The target is a protein listed as UDP-glucose, with this sequence: MAPVQVKKICCIGAGYVGGPTCAVIALKCPDIQVTIVDLNQARVDAWNSPDFALPIYEPGLVDVVKEARGRNLFFSTDVDKGIQEADLIFVSVNTPTKKSGVGAGLLLT

The binder is a nanobody, numbered sequentially along its chain, and starts as: QVQLQESGGGLVQAGGSLRLSCAASGSISSKYNMTWYRQAPGKQREWVATMGYSGALYYASSVEGRFTLSRDNAKNTVYLQMNSLKPEDTAVYYCNLFEKRRTYWGQGTQVTVSS

Predicted structure:
């Protein structure tokens, strides 16, 4: 079976799981464009802050975003366009504690 | 190296429109991303809009529905169409280009919206 050529990933959900997880993917895979989408515009604005006033705290996360954002990591509210353009979709389900561990699912479109 | 030139700023009455340009010159590939930021006096610089190299368009909540990005690939230029301008849109607007691990900034263009 030939491998799928992944060039664009869409990560649905910029919360505590989706944000950091997909940002690390962008850092480690510089040839893949990673777009993190979330309907919450204020959260997206915070992820895009030029002063890196990110909406969540995790050790090392600011350094990841400094390296990858603008390179191959993007944050947006345009969920439909992100999905339509993606080769691979991660879904960060917004169910609280029971699904918050590694809540991302793969959806190959 | 890549050089960025913003243009199209100026003084406009509230409700008016301006079209900003960010032209890239020099040796540049077709795989670049452009982001507009703005900074008003005494305020933090804020994100306005981003165009990904695949053509994806993203806007800050404060400009959604009023500002529109577009590009002219033949001229390596990205445009920011600003409609229904408000006094709170008054700022220096900066374009930022990211290409092949390098970030480039323009010098900025002043937009002043009078009430």
């Amino acid at each position: 079976m030939a491998p799928v050529q992944v060039k664009k990933i869409c990560c649905i959900g910029a919360g505590y799981v989706g944000g950091p997880t997909c940002a690390v993917i962008a850092l480690k895979c510089p040839d893949i464009q990673v777009t993190i989408v979330d309907l919450n515009q204020a959260r997206v604005d915070a992820w895009n802050s030029p002063d890196f006033a990110l909406p969540i705290y995790e050790p090392g996360l600011v350094d990841v975003v400094k390296e990858a954002r603008g390179r191959n990591l993007f944050f947006s509210t345009d969920v439909d366009k992100g999905i339509q353009e993606a080769d691979l979709i991660f879904v960060s389900v917004n169910t609280p504690t029971k699904k918050s561990g590694v809540g991302a699912g793969l959806l190959l479109t | 190296q890549v050089q960025l030139q913003e243009s199209g700023g100026g003084l406009v009455q509230a409700g008016g429109s301006l079209r900003l340009s960010c032209a890239a010159s020099g040796s540049i590939s077709s795989k670049y991303n452009m982001t507009w930021y703005r900074q008003a006096p005494g305020k933090q610089r804020e994100w306005v809009a981003t165009m990904g190299y695949s053509g994806a368009l993203y806007y800050a909540s404060s400009v959604e529905g009023r500002f529109t990005l577009s590009r002219d690939n033949a001229k390596n230029t990205v445009y920011l169409q600003m409609n229904s301008l408000k006094p709170e849109d008054t700022a220096v607007y900066y374009c930022n280009l990211f290409e092949k691990r390098r970030t480039y900034w323009g010098q900025g263009t002043q937009v002043t919206v009078s009430s």

All structures and outcomes here are computed predictions; no binding was measured.

Binder Y58, in CDR2, rests against T35 and S76 on the target's strands. How does Y58->D compare with the parent sequence, the best design so far? It probably underperforms. The model finds no reliable pose, perhaps because a short, charged aspartate cannot cover the surface the ring did.

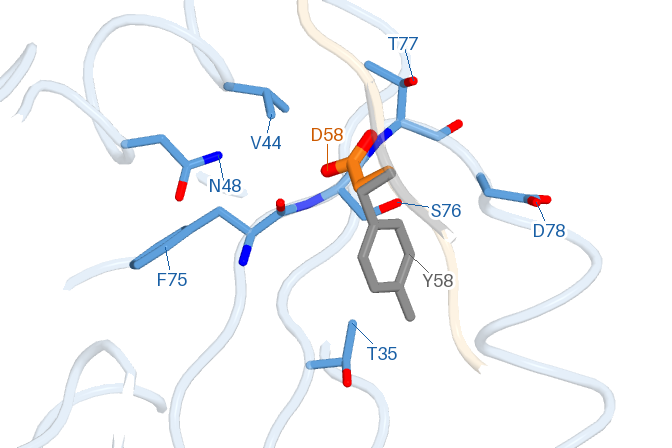
Y58->D on the parent's pose near target T35, S76 and D78, with the old side chain gray, the new one orange and target residues blue. Throughout, dashed lines are the polar contacts of just the one model drawn; the description keeps to bonds found in a majority of the models.

Binder S54, also in CDR2, has no steady contact with the target. Is binding lower or higher after S54->G? Neither; it is predicted to be essentially the same. Glycine makes no steady contact either, so this side chain seems dispensable. Elsewhere, binder S61 gains hydrogen bonds to target Q41, and binder W47 leaves target D45. The parent sequence stays.

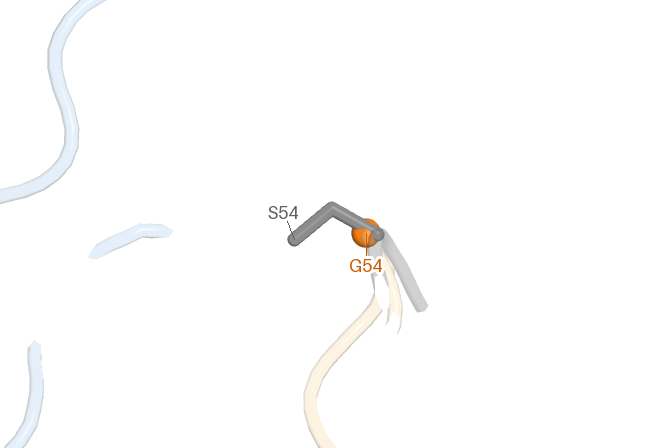
S54->G, with no target residue close enough to draw.

Y58->R replaces the ring lying on target T35 and S76. Is this candidate stronger, weaker or unchanged? Weaker, by prediction, with no dependable pose. Both charges have now fared poorly here, suggesting that the patch prefers an aromatic face.

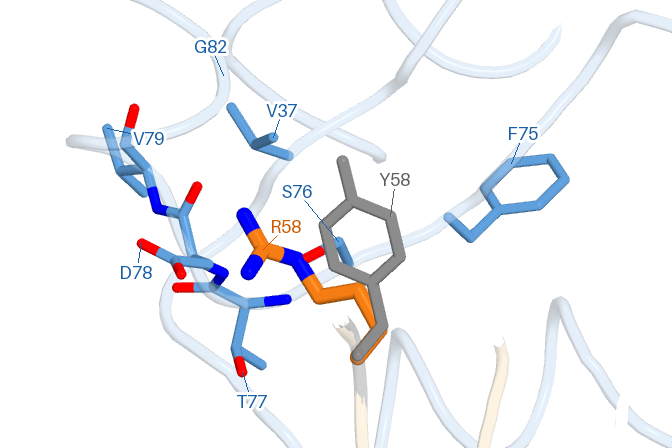
Y58->R on the parent's pose near target S76, T77 and D78.

Binder N33, in CDR1, grazes the target loop at G70 and R71. Would N33->L disrupt binding? Yes, binding is predicted to suffer, and the placement becomes uncertain. Leucine is similar in size but cannot hydrogen-bond through its side chain, which may suit this polar loop poorly.

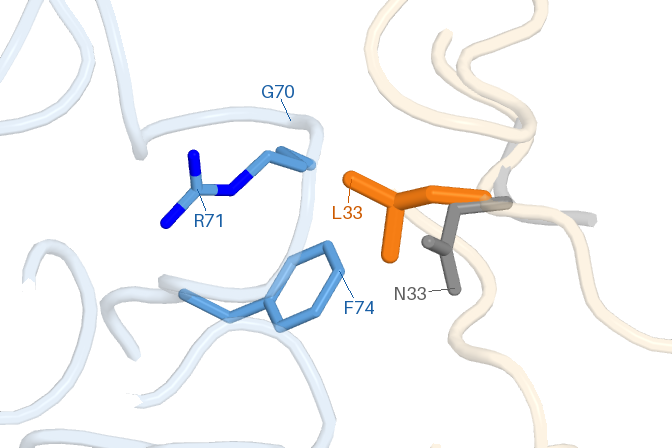
N33->L on the parent's pose near target G70, R71 and F74.

Binder F98, in CDR3, makes no lasting target contact. Should F98->M go into affinity maturation? Yes; it greatly boosts predicted binding and enters the parent sequence. Methionine brushes target F52 and K66, and its flexibility may let it fit where a rigid ring does not. Binder S61 bonds to target Q41 and binder W47 leaves target D45, but the same happened with S54->G, so those shifts alone hardly explain the gain.

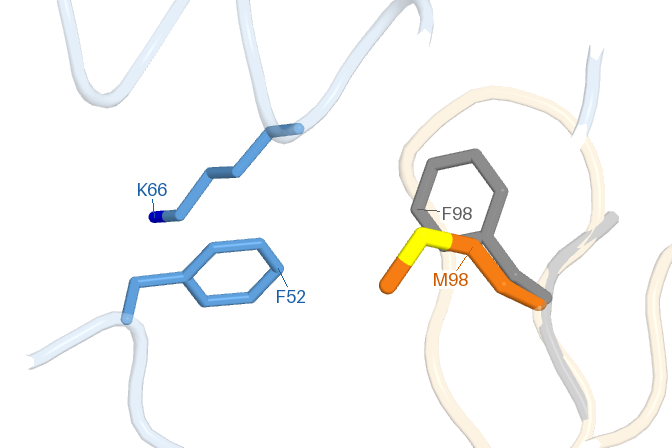
F98->M beside target F52 and K66.

Binder G52, in CDR2, lightly touches target G70 and F74. How does G52->M compare with the parent sequence? It probably underperforms by a wide margin. No convincing pose emerges, likely because there is little room for a long side chain so near the target loop.

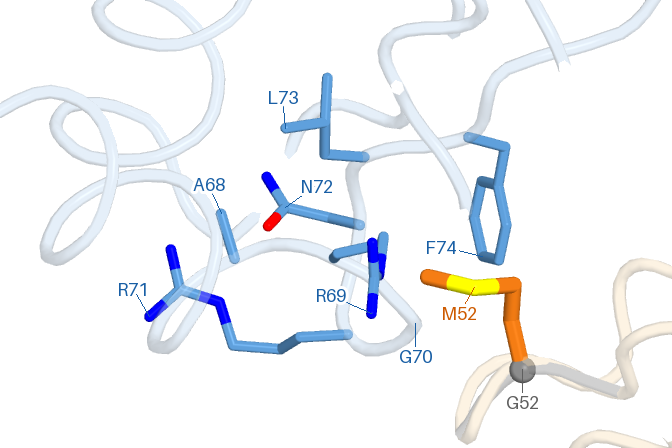
G52->M on the parent's pose near target G70, R71 and F74.

Binder R101, in CDR3, forms a salt bridge with D63 on a target helix. Is binding lower or higher after R101->S? Much lower, the model predicts, and the pose is unreliable. Serine lacks both the charge and the reach for that bridge.

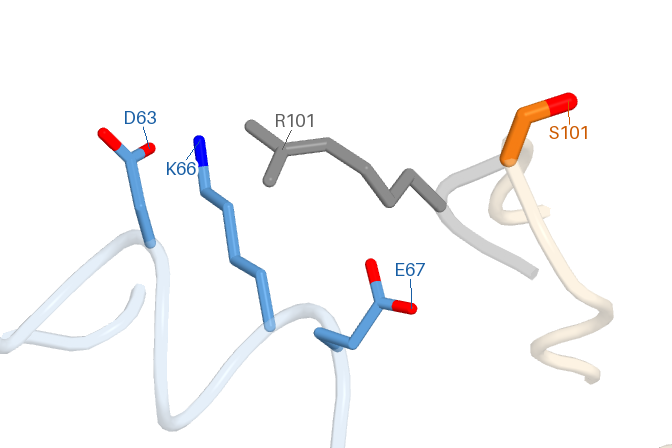
R101->S on the parent's pose near target D63, K66 and E67.

R101->H puts a ring in place of the arginine paired with target D63. Stronger, weaker or no change? Far weaker in the prediction, again without a trustworthy pose. Histidine is shorter and mostly neutral, so it probably cannot sustain the pairing either.

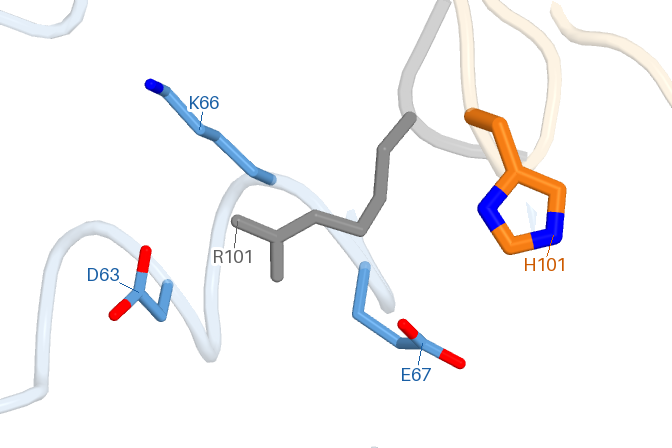
R101->H on the parent's pose near target D63, K66 and E67.

Binder Y53, in CDR2, packs against target G70 and R71 and makes a backbone-to-backbone hydrogen bond with G70. Would Y53->N disrupt binding? No, predicted binding improves greatly, and the mutation is carried forward. Asparagine keeps the backbone bond and the R71 contact while giving up the packing on G70. The contacts do not explain the gain, though a smaller side chain may sit more easily against the loop.

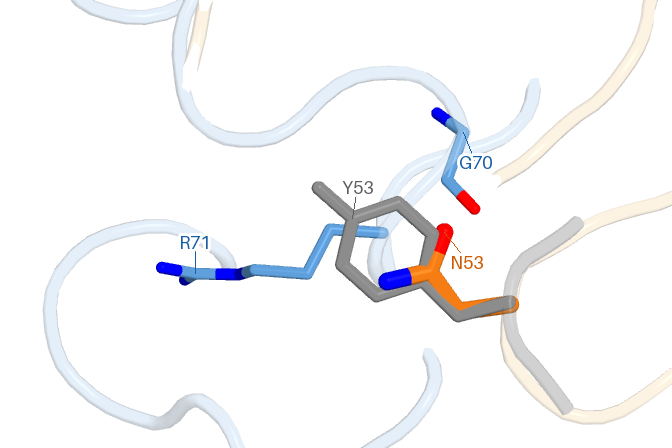
Y53->N beside target G70 and R71.

Binder N33 now lies against target G70, and binder M98 grazes target K66. Should N33->H and M98->F go into affinity maturation together? No; the pair seems to undermine predicted binding. H33 stays on G70 and adds a hydrogen bond to the backbone of target R69, while F98 still only grazes K66. Undoing the earlier gain at 98 is a plausible cause, but this candidate cannot separate the mutations.

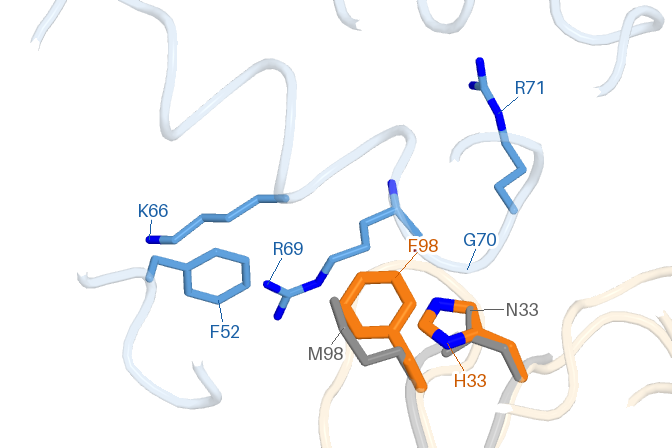
N33->H and M98->F near target F52, K66, R69 and G70.

Binder Y58 now hydrogen-bonds to target Q33 and T35 and lies across T35, F74 and S76. How does Y58->P compare with the parent sequence? It probably does far worse. Proline keeps only the F74 contact, and neighboring binder L57 loses its backbone hydrogen bond to target K81. Proline likely covers too little surface and may also distort the backbone.

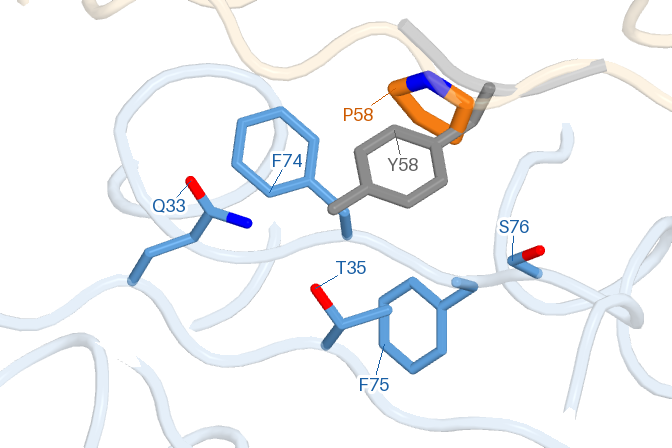
Y58->P beside target Q33, T35, F74 and S76.

Binder N53 bonds backbone to backbone with target G70 and leans on R71. Is binding lower or higher after N53->H? Lower, according to the model. Histidine keeps both interactions, so the contacts leave the loss unexplained. As with tyrosine, a ring may fit less comfortably here.

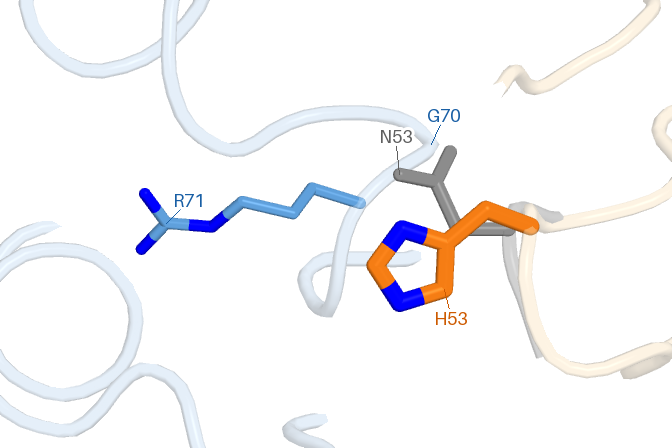
N53->H beside target G70 and R71.

N53->S and R101->T together alter the binder residue on target G70 and R71 and the arginine whose salt bridge is now with target E67. Stronger, weaker or no change? Much weaker, as predicted, with no settled pose. Losing the charge at 101 would fit the earlier results, but neither mutation is tested alone.

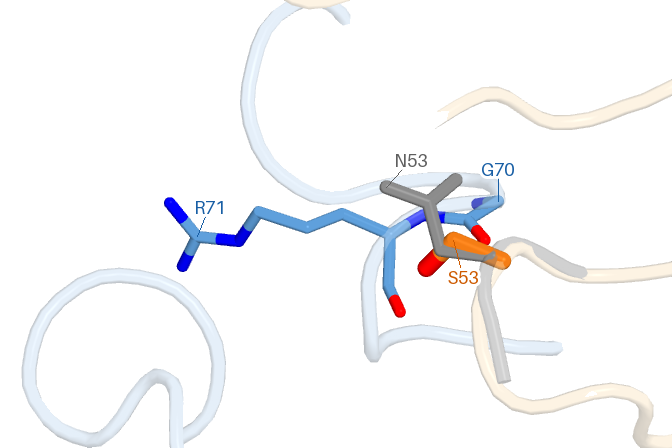
N53->S, from the paired candidate, on the parent's pose near target G70 and R71.

Binder R101 pairs with target E67. Would R101->K disrupt binding? No, predicted binding looks undisturbed, and the parent sequence keeps its arginine. Lysine preserves the salt bridge and packs against E67, suggesting that length and positive charge are what matter.

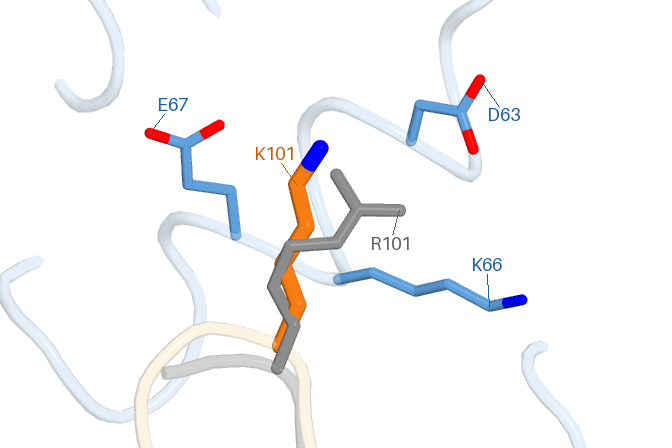
R101->K beside target D63, K66 and E67.

Binder N33 sits against target G70. Should N33->T go into affinity maturation? No; it seems to undermine predicted binding severely. Threonine still touches G70 and gains a hydrogen bond to its backbone, but the pose shifts. Its branching close to the backbone may upset the fit, so polarity alone appears insufficient.

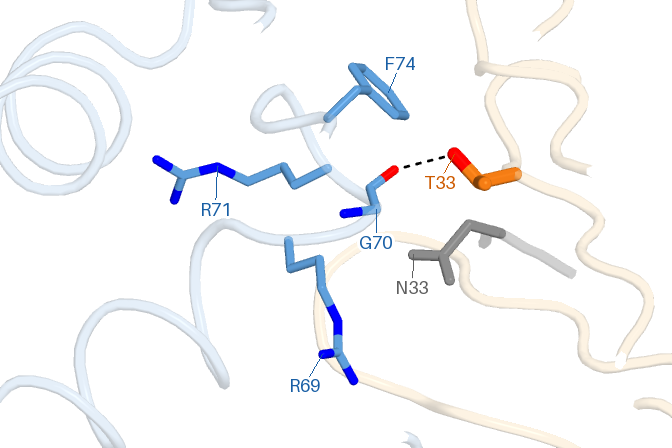
N33->T beside target R69, G70 and R71.

Binder Y58 hydrogen-bonds to target Q33 and T35 and covers T35, F74 and S76, while binder M98 just reaches target K66. How does the candidate with Y58->W and M98->L compare with the parent sequence? It probably outperforms it, and both mutations are kept. W58 gives up the hydrogen bonds but extends its packing to target D78 and K81, and L98 settles against target F52, K66 and R69. Binder R101 also packs on target K66 and E67, while binder R45 leaves target P50. Broader packing probably accounts for the gain, though neither mutation can be credited alone.

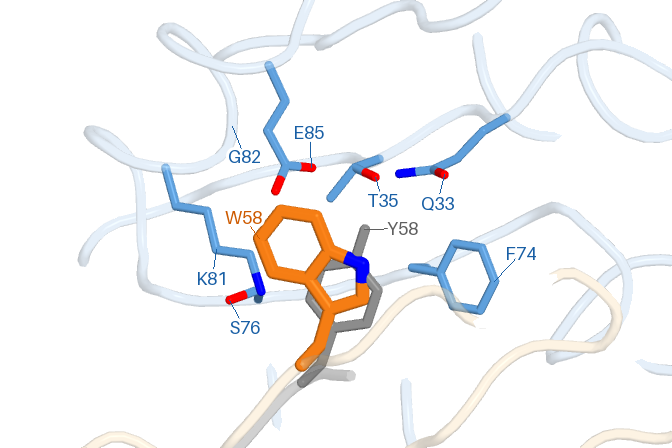
Y58->W, from the paired candidate, beside target T35, F74, S76 and K81.

That candidate is the best overall, with a confidently modelled interface and far better predicted binding than the start. It carries Y53->N, Y58->W and F98->L: QVQLQESGGGLVQAGGSLRLSCAASGSISSKYNMTWYRQAPGKQREWVATMGNSGALWYASSVEGRFTLSRDNAKNTVYLQMNSLKPEDTAVYYCNLLEKRRTYWGQGTQVTVSS

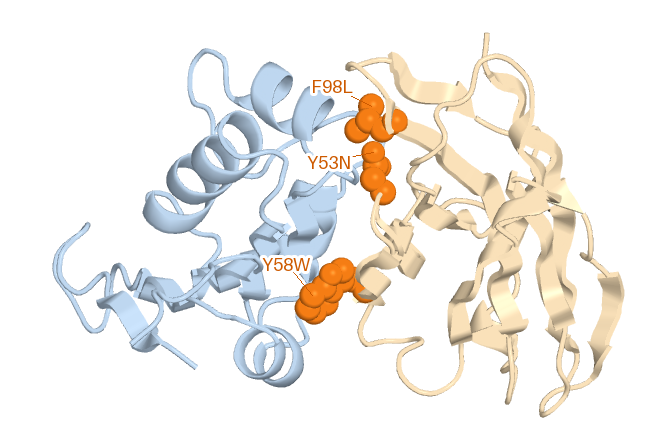
The final complex, with the target pale blue, the binder pale orange and side chains that differ from the start as orange spheres.

For this target, the predictions favor a broad aromatic side chain at binder position 58, covering target T35, F74 and S76, rather than a charged residue or proline. At binder 98 they favor a non-aromatic hydrophobic residue, leucine or methionine, facing target F52 and K66. Binder 101 appears to need arginine or lysine to reach target D63 or E67; shorter, uncharged replacements fare badly.

Along the target's G70–R71 loop, the predictions favor keeping binder G52 and N33 and placing asparagine rather than a ring at 53. An added hydrogen bond there is no guarantee of improvement. Binder 54 tolerates glycine. The framework also contributes in the model, with binder Y37 and W105 on target P50, binder W47 on target V44 and N48, and binder S61 bonded to target Q41, though no candidate tests those positions.